Tuning a minibinder against a HicB family antitoxin

The binder covers a surface made of a helix, neighboring strands and adjoining loops on a bacterial HicB family antitoxin, part of a type II toxin-antitoxin system. The helix offers a largely hydrophobic patch, while the strands mix polar, charged and aromatic side chains.

Target sequence: MRLVYRVEFETDPKTGQVTAKLPSLNHTADFGDTAEEAVANLRELAAGFVEVLLNEGKAVPPSDATGGGGVFLALEIKEGKRRRRAMSNRRARK

Starting minibinder, 86 residues: MSEIDRAIDELVELFEKEGVSAIFRVLDAFMEELSHEDSLKLLRGLAEKAERWSERARKILQYAFNYFGSEDASQLGLEFARRFRR

Predicted complex (target, then binder):
């Protein structure tokens, strides 16, 4: 499963800390000392969150449209691919 | 009310024991029964107790903030993450 979400950035003028946020993925957000670090942290958090949503049978917000410019974060999410769980795959598909 | 405060302590123990599947199930139940404001109070209370949580439980709490799905909850999640320097 491939998902793409638009990223919004904020920089704290006092510390220089950067926050990166995915408004369309429930406002998932993380931070770092640079934009690159913030996005790397955000990618990890967002991927884990989407995996949990899938495992719990919850809806995953759809990808954003990518036209019109901006910064986007792409997630590659594996679902139902675990070999040792092939027979019990029904729970992973919820 | 004191029921909510007691529930926070019990939820901390539950989340440490059962992990993410318990947190979403419990949040669904509370969001059906509680106002938006009371649900945020629950999330804030969980975050305030998180200093004694394991690293795994703290990650699970991050997912709870995201699952709640408001900007208010996202701000709590950032405050929580900054405290623990994830």
């Amino acid at each position: 499963m491939r998902l793409v979400y638009r990223v919004e950035f904020e920089t704290d003028p006092k510390t220089g800390q950067v926050t990166a946020k995915l408004p369309s993925l429930n406002h998932t957000a993380d931070f770092g000392d640079t934009a690159e670090e913030a996005v790397a942290n955000l990618r990890e958090l967002a991927a884990g969150f989407v995996e949990v949503l899938l495992n719990e049978g919850k809806a995953v917000p759809p990808s954003d449209a990518t036209g019109g410019g901006g910064v986007f974060l792409a997630l590659e999410i594996k679902e139902g691919k675990r070999r040792r769980r092939a027979m019990s795959n029904r729970r992973a598909r919820k | 009310m004191s029921e909510i405060d007691r529930a926070i302590d019990e939820l901390v123990e539950l989340f440490e024991k059962e992990g993410v599947s318990a947190i979403f199930r419990v949040l669904d139940a509370f969001m059906e029964e509680l106002s938006h404001e009371d649900s945020l109070k629950l999330l804030r209370g969980l975050a305030e107790k998180a200093e004694r949580w394991s690293e795994r439980a703290r990650k699970i709490l991050q997912y709870a903030f995201n699952y709640f799905g408001s900007e208010d909850a996202s701000q709590l999640g950032l405050e929580f993450a900054r405290r623990f320097r994830r």

All complexes described here are models, and every outcome is predicted from them rather than measured.

At the start, binder Val20 and Phe24 in helix 2 and Tyr63 and Tyr67 in helix 4 cover the target patch around Phe49 and Val52. Binder Asn66 makes a backbone hydrogen bond with target Asn26, binder Asp28 pairs with target Lys58, and binder helix 5 lies along the strands. Each variant makes substitutions in the template, the best binder so far, and is compared with it.

Ser74→Asp, Leu78→Glu and Arg82→Glu, all in helix 5, are strongly disfavored by the calculation. In the template, Ser74 hydrogen-bonds to the backbone of target His27, Leu78 rests against target Thr19, Ala29 and Asp30, and Arg82 hydrogen-bonds to target Gln17 and Thr19. The variant cannot be placed reliably, perhaps because the added acids repel target Asp30.

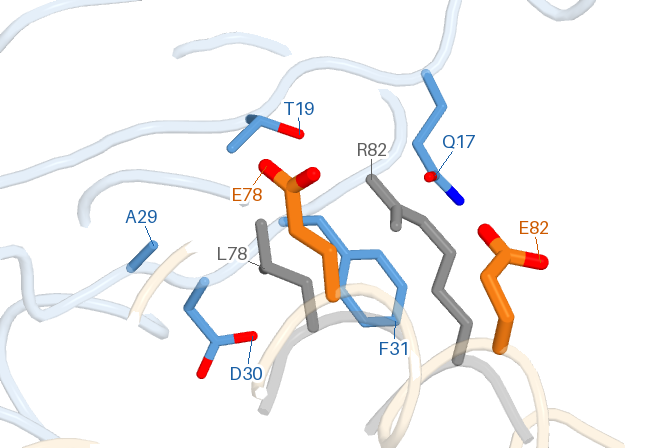
Leu78→Glu and Arg82→Glu overlaid on the template pose, with old side chains gray, new ones orange, and target residues, including Gln17, Thr19 and Asp30, blue. Each close-up shows one of several predicted models, with close polar atoms joined by dashes; only those that persist from model to model count as bonds in the text.

With Tyr63→Trp in helix 4 and Glu71→Tyr in helix 5, the binder underperforms in silico. Trp63 keeps the tyrosine's contacts with target Leu45, Gly48, Phe49 and Val52 and adds a hydrogen bond to the Leu45 backbone, while position 71 still meets target His27. Further contacts appear elsewhere, so the interface offers no clear explanation.

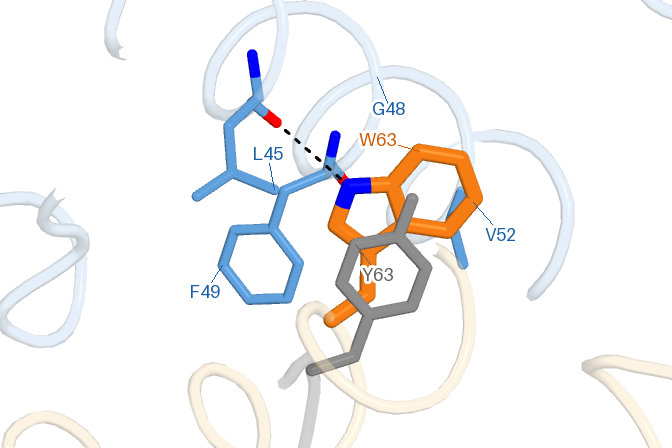
Tyr63→Trp beside target Leu45, Gly48, Phe49 and Val52.

The calculation strongly favors Ala7→Arg in helix 1 combined with Lys59→Arg and Phe68→Met in helix 4. Arg59 lies against target Leu45, whereas the lysine had no lasting contact. Positions 7 and 68 remain off the interface, and binder Val20 and Leu78 lose touch with target Val52 and Thr19, respectively. Arginine's longer reach may help, but the three effects cannot be separated. This variant becomes the template.

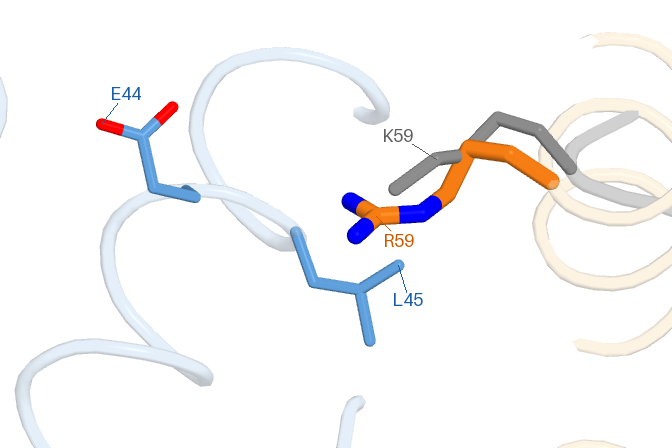
Lys59→Arg beside target Glu44 and Leu45.

Arg25→Lys, Gly69→Ser and Arg85→Gln underperform by a wide margin, leaving the modeled arrangement uncertain. Binder Arg25 in helix 2 and Gly69 in a loop only graze the target, but Arg85 in helix 5 forms a salt bridge with target Asp30 and leans on target Phe31. Neutral glutamine cannot supply that charge pair, which may matter.

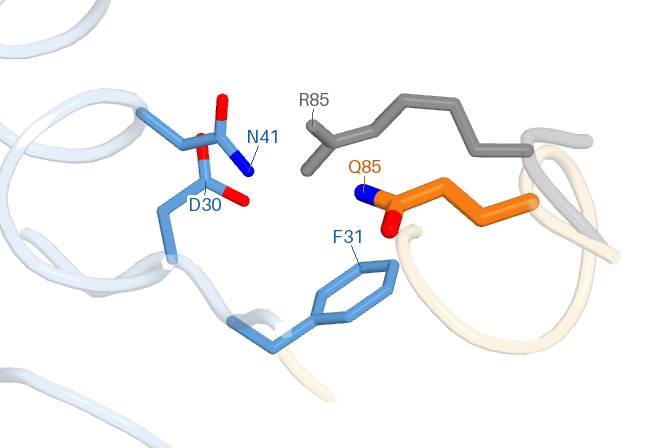
Arg85→Gln overlaid on the template pose near target Asp30, Phe31 and Asn41.

Leu14→Asn in helix 1 and Trp53→Thr in a loop are disfavored together. Neither position steadily contacts the target before or after, and binder Val20 regains target Val52. The contacts leave the result unexplained, though losing large hydrophobic side chains might weaken the binder's own fold.

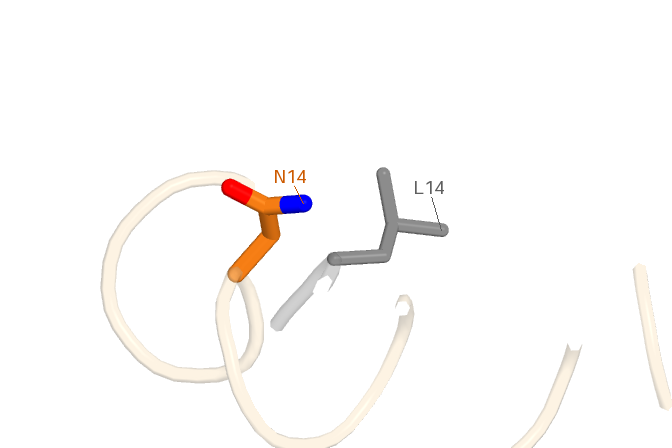
Leu14→Asn, with no target residue close enough to show.

A variant carrying Phe24→Arg, Gln62→Arg and Gly69→Leu is heavily disfavored and yields no dependable complex. In the template, Phe24 lies on target Val52 and Glu56, and Gln62 of helix 4 on target Leu45. Charged side chains may suit this mostly nonpolar patch poorly, and leucine could strain the loop.

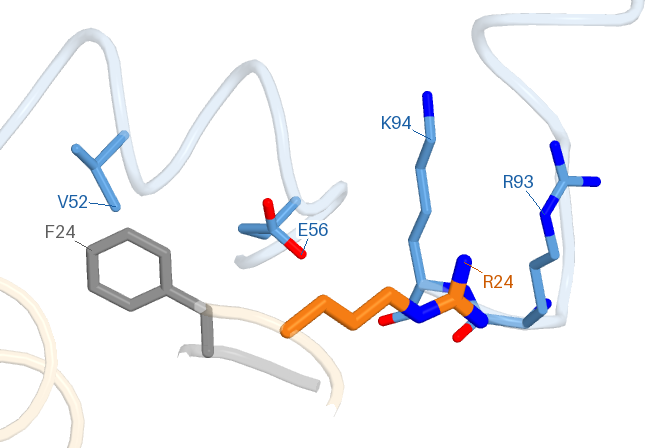
Phe24→Arg overlaid on the template pose near target Val52 and Glu56.

Ser70→Gly and Ser74→Asp greatly underperform in silico. Loop position 70 gives up its faint contact with target Asn26 and His27, while Asp74 still meets His27. Binder Glu71 loses both target His27 and a salt bridge to target Lys21, and binder Leu78 trades target Asp30 for Thr19. This suggests a shift in helix 5.

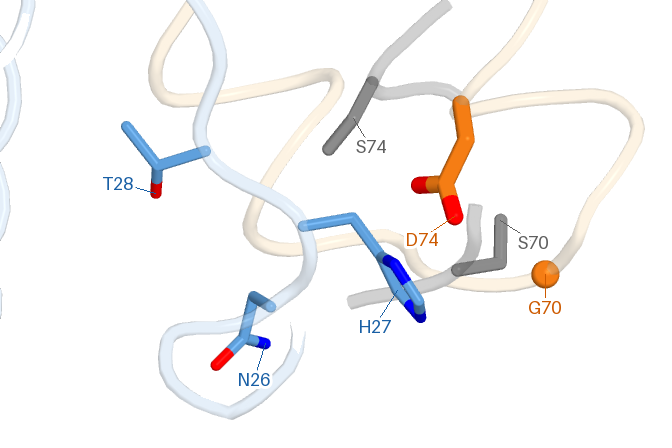
Ser70→Gly and Ser74→Asp beside target Asn26, His27 and Thr28.

The calculation disfavors Leu78→Ile with Arg82→Val. Ile78 keeps target Ala29 but loses Asp30. Valine still touches target Phe31, yet its short, nonpolar side chain cannot make arginine's hydrogen bonds to target Gln17 and Thr19, a plausible cost.

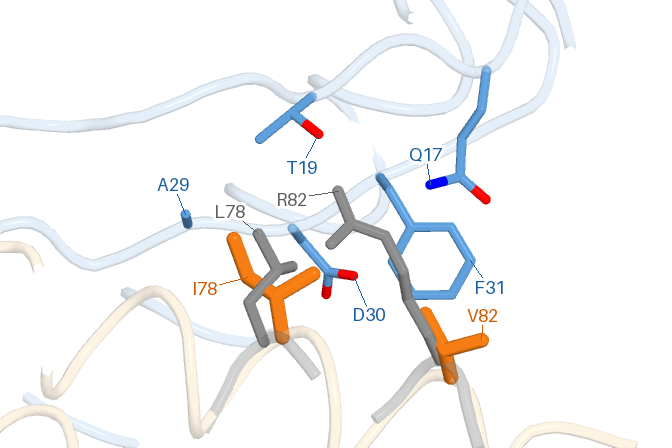
Leu78→Ile and Arg82→Val with target Gln17, Thr19, Ala29, Asp30 and Phe31.

Arg59→Pro and Ala81→Val are strongly disfavored, and the binder finds no trustworthy placement. Proline removes the arginine that met target Leu45 and may disturb helix 4. In helix 5, valine adds bulk where alanine just brushed target Phe31.

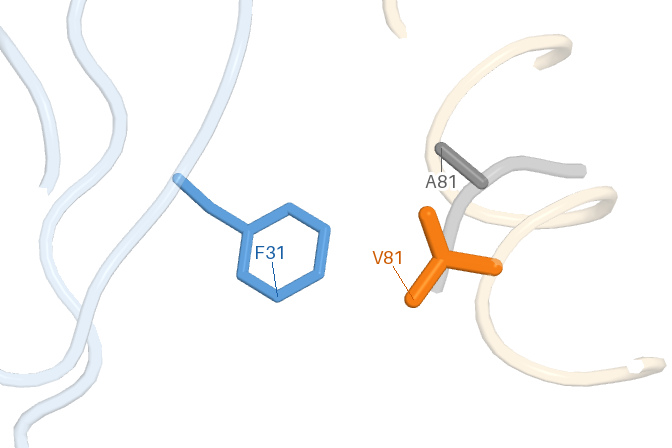
Ala81→Val overlaid on the template pose near target Phe31.

Combining Ser70→Trp, Ser74→Leu and Arg82→Glu gives a variant that underperforms severely, with no reliable geometry. Larger side chains may crowd target His27, where both serines sat, and glutamate cannot donate hydrogen bonds to target Gln17 and Thr19 as arginine can.

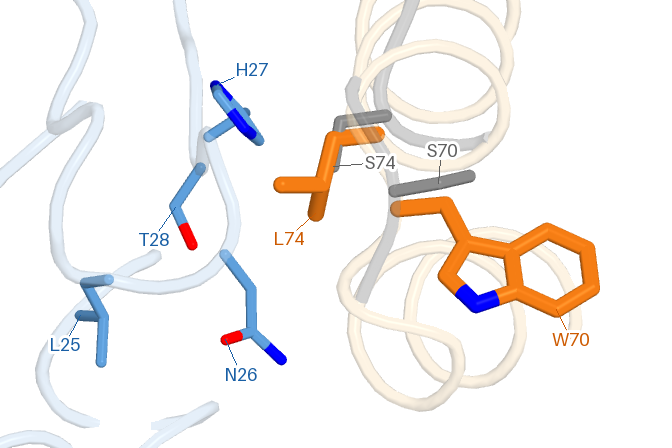
Ser70→Trp and Ser74→Leu overlaid on the template pose near target Asn26 and His27.

Asn66→His, Glu71→Ile and Arg82→Asp are heavily disfavored by the calculation. His66 preserves the backbone hydrogen bond to target Asn26 and the contacts with target Thr28 and Phe49. Ile71, however, loses the salt bridge to target Lys21, and Asp82 the hydrogen bonds to target Gln17 and Thr19. These polar losses probably contribute.

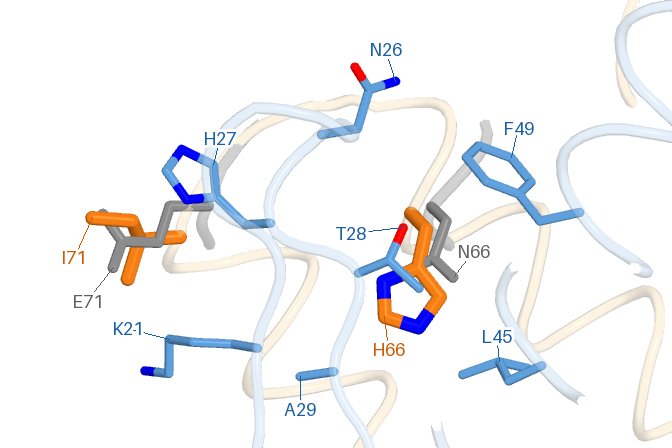
Asn66→His and Glu71→Ile with target Lys21, Asn26, His27, Thr28 and Phe49.

Phe24→Leu paired with Arg59→Met underperforms the template. Leu24 meets target Val52 and Glu56 as phenylalanine did, but Met59 lets go of target Leu45. Either that loss or the smaller side chain at position 24 could be responsible.

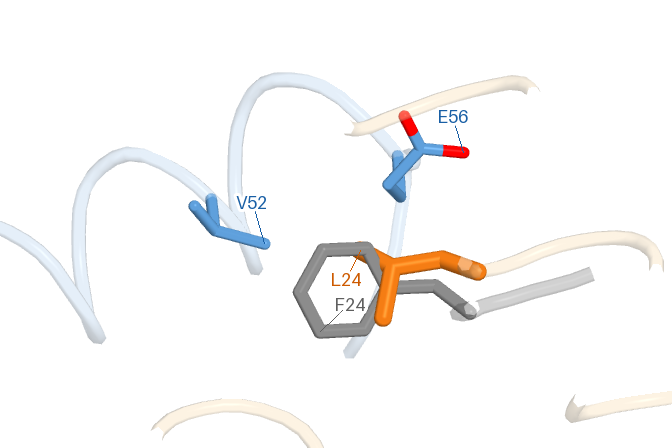
Phe24→Leu beside target Val52 and Glu56.

The calculation strongly disfavors Asn66→Asp, Tyr67→Asp and Arg82→Phe, and cannot position this binder with confidence. The template's Tyr67 spans target Val52, Leu53, Glu56 and Lys58, and its Asn66 touches target Phe49. Burying acids there is likely costly, and phenylalanine lacks arginine's hydrogen-bonding groups.

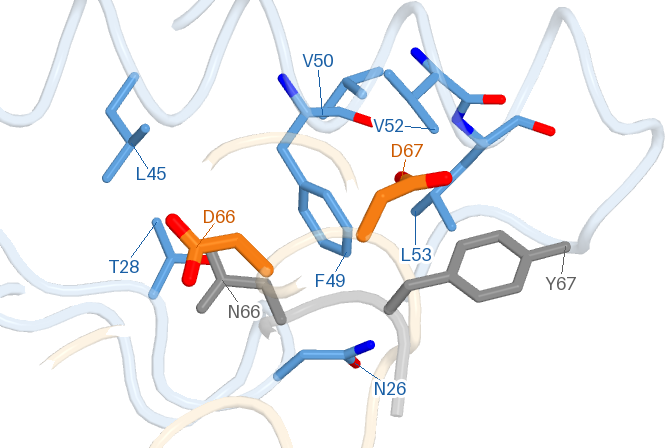
Asn66→Asp and Tyr67→Asp overlaid on the template pose near target Phe49, Val52 and Leu53.

With Arg59→Lys, Gly69→His and Arg82→Asn, the binder greatly underperforms. His69 makes fuller contact with target Asn26, but Lys59 only skims target Leu45. Asn82 retains target Phe31 without bonding to target Gln17 or Thr19, suggesting that this position needs length as well as polarity.

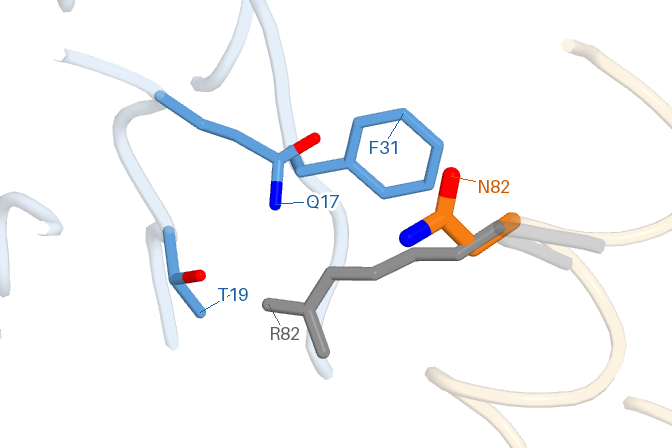
Arg82→Asn beside target Gln17, Thr19 and Phe31.

Asn66→Met, Tyr67→Ile and Ser70→Leu are disfavored by a large margin. Met66 keeps asparagine's contacts and adds target Leu45, while Leu70 remains peripheral. Ile67 touches target Phe49 and Lys58 but no longer Val52, Leu53 or Glu56, so tyrosine's broad ring may be hard to replace.

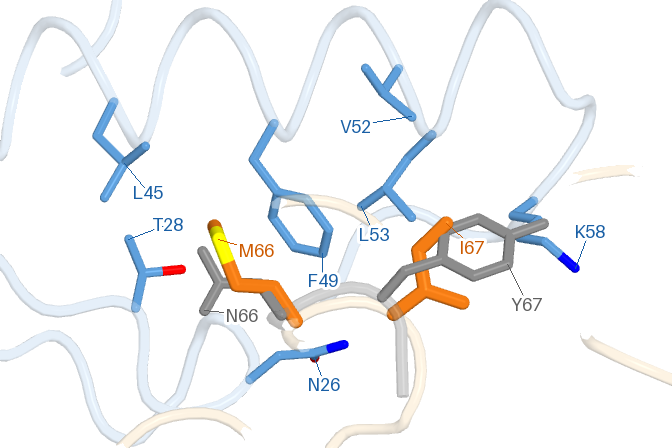
Asn66→Met and Tyr67→Ile with target Leu45, Phe49, Val52, Leu53 and Lys58.

Asn66→His with Arg85→Ser underperforms in silico. His66 again preserves the existing contacts, whereas Ser85 loses the salt bridge to target Asp30 and scarcely reaches target Phe31. Position 85 is the likelier cause, although histidine is never tested alone.

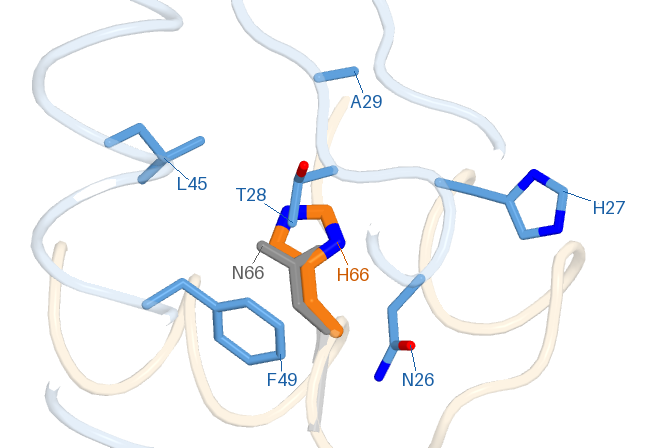
Asn66→His beside target Asn26, Thr28 and Phe49.

Gly19→Asp in a loop and Phe84→Trp in helix 5 greatly outperform the template in silico. Neither position holds a steady target contact before or after. Next to Asp19, however, binder Val20 returns to target Val52 and binder Ser21 gains a hydrogen bond to target Glu56. The benefit may be indirect, through better seating of helix 2, and cannot be assigned to either substitution. Both join the template.

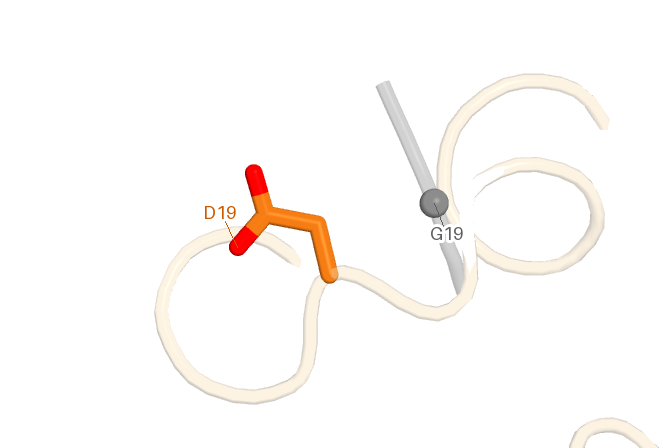
Gly19→Asp, with no target residue near enough to draw.

Tyr63→Glu, Asn66→Glu and Arg82→Val are strongly disfavored, and no convincing complex emerges. The glutamates replace side chains that both rested on target Phe49, probably forcing charge onto a hydrophobic surface. Valine again removes the groups that bonded to target Gln17 and Thr19.

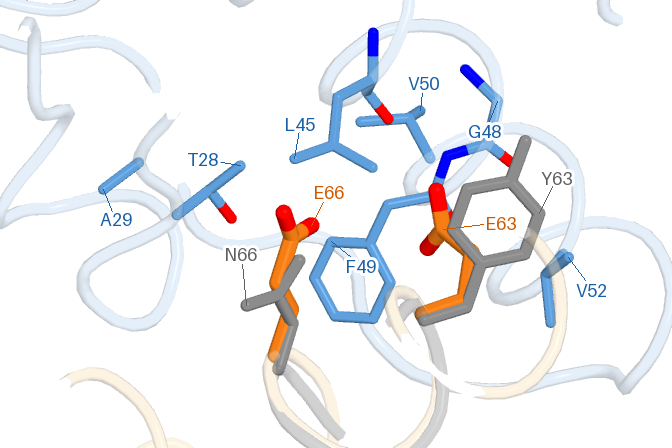
Tyr63→Glu and Asn66→Glu overlaid on the template pose near target Leu45, Phe49 and Val52.

The calculation heavily disfavors Gly69→Ser, Ala81→Pro and Arg85→Glu, leaving the binder's position unresolved. Glutamate would put a like charge where arginine paired with target Asp30. Proline may also distort helix 5 near target Phe31, and serine may restrict the loop.

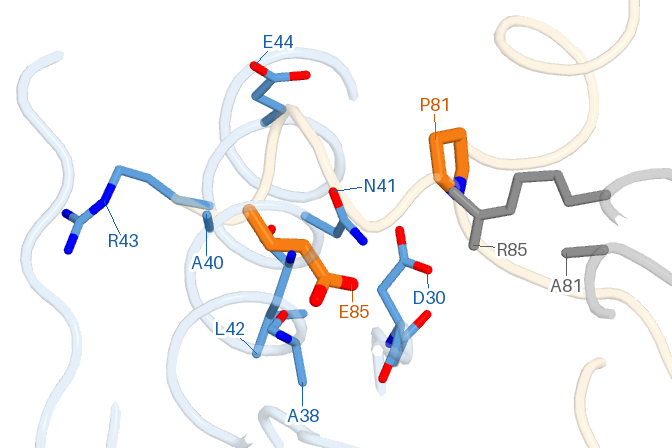
Ala81→Pro and Arg85→Glu overlaid on the template pose near target Asp30, Asn41 and Glu44.

The best design overall carries Ala7→Arg, Gly19→Asp, Lys59→Arg, Phe68→Met and Phe84→Trp. It far outperforms the starting binder in silico, and its confidently modeled interface includes a salt bridge from binder Arg59 to target Glu44.

Final sequence: MSEIDRRIDELVELFEKEDVSAIFRVLDAFMEELSHEDSLKLLRGLAEKAERWSERARRILQYAFNYMGSEDASQLGLEFARRWRR

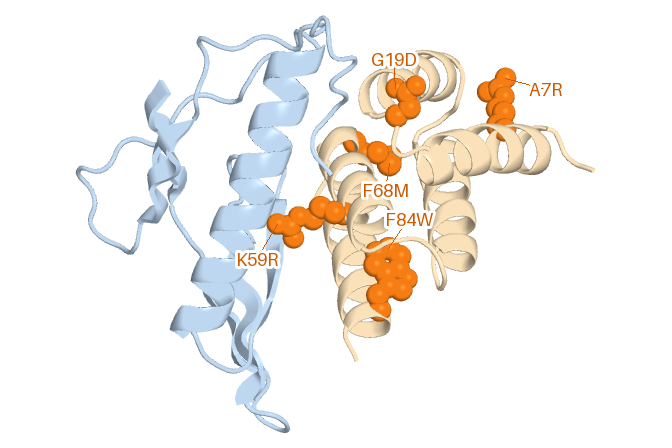
The whole final complex, with the target pale blue, the binder pale orange and the side chains that differ from the start as orange spheres.

Against the target's helix, the predictions favor aromatic side chains at binder positions 24, 63 and 67, with Val20 and Asn66 alongside. Polar partners border this patch: binder Arg59, Ser21 and Asp28 meet target Glu44, Glu56 and Lys58, respectively. Along the strands, they favor Glu71 opposite target Lys21, a small Ser74 against target His27, Leu78 over target Ala29, and long, positive arginines at 82 and 85 to reach target Gln17, Thr19 and Asp30.

The predictions disfavor variants that add acids within the interface, put proline in helices, or replace the contacting arginines or the small loop residues Gly69 and Ser70. Positions outside the interface also deserve attention, since both favored variants change some. Because every variant combines substitutions, the preference at any one position remains an inference.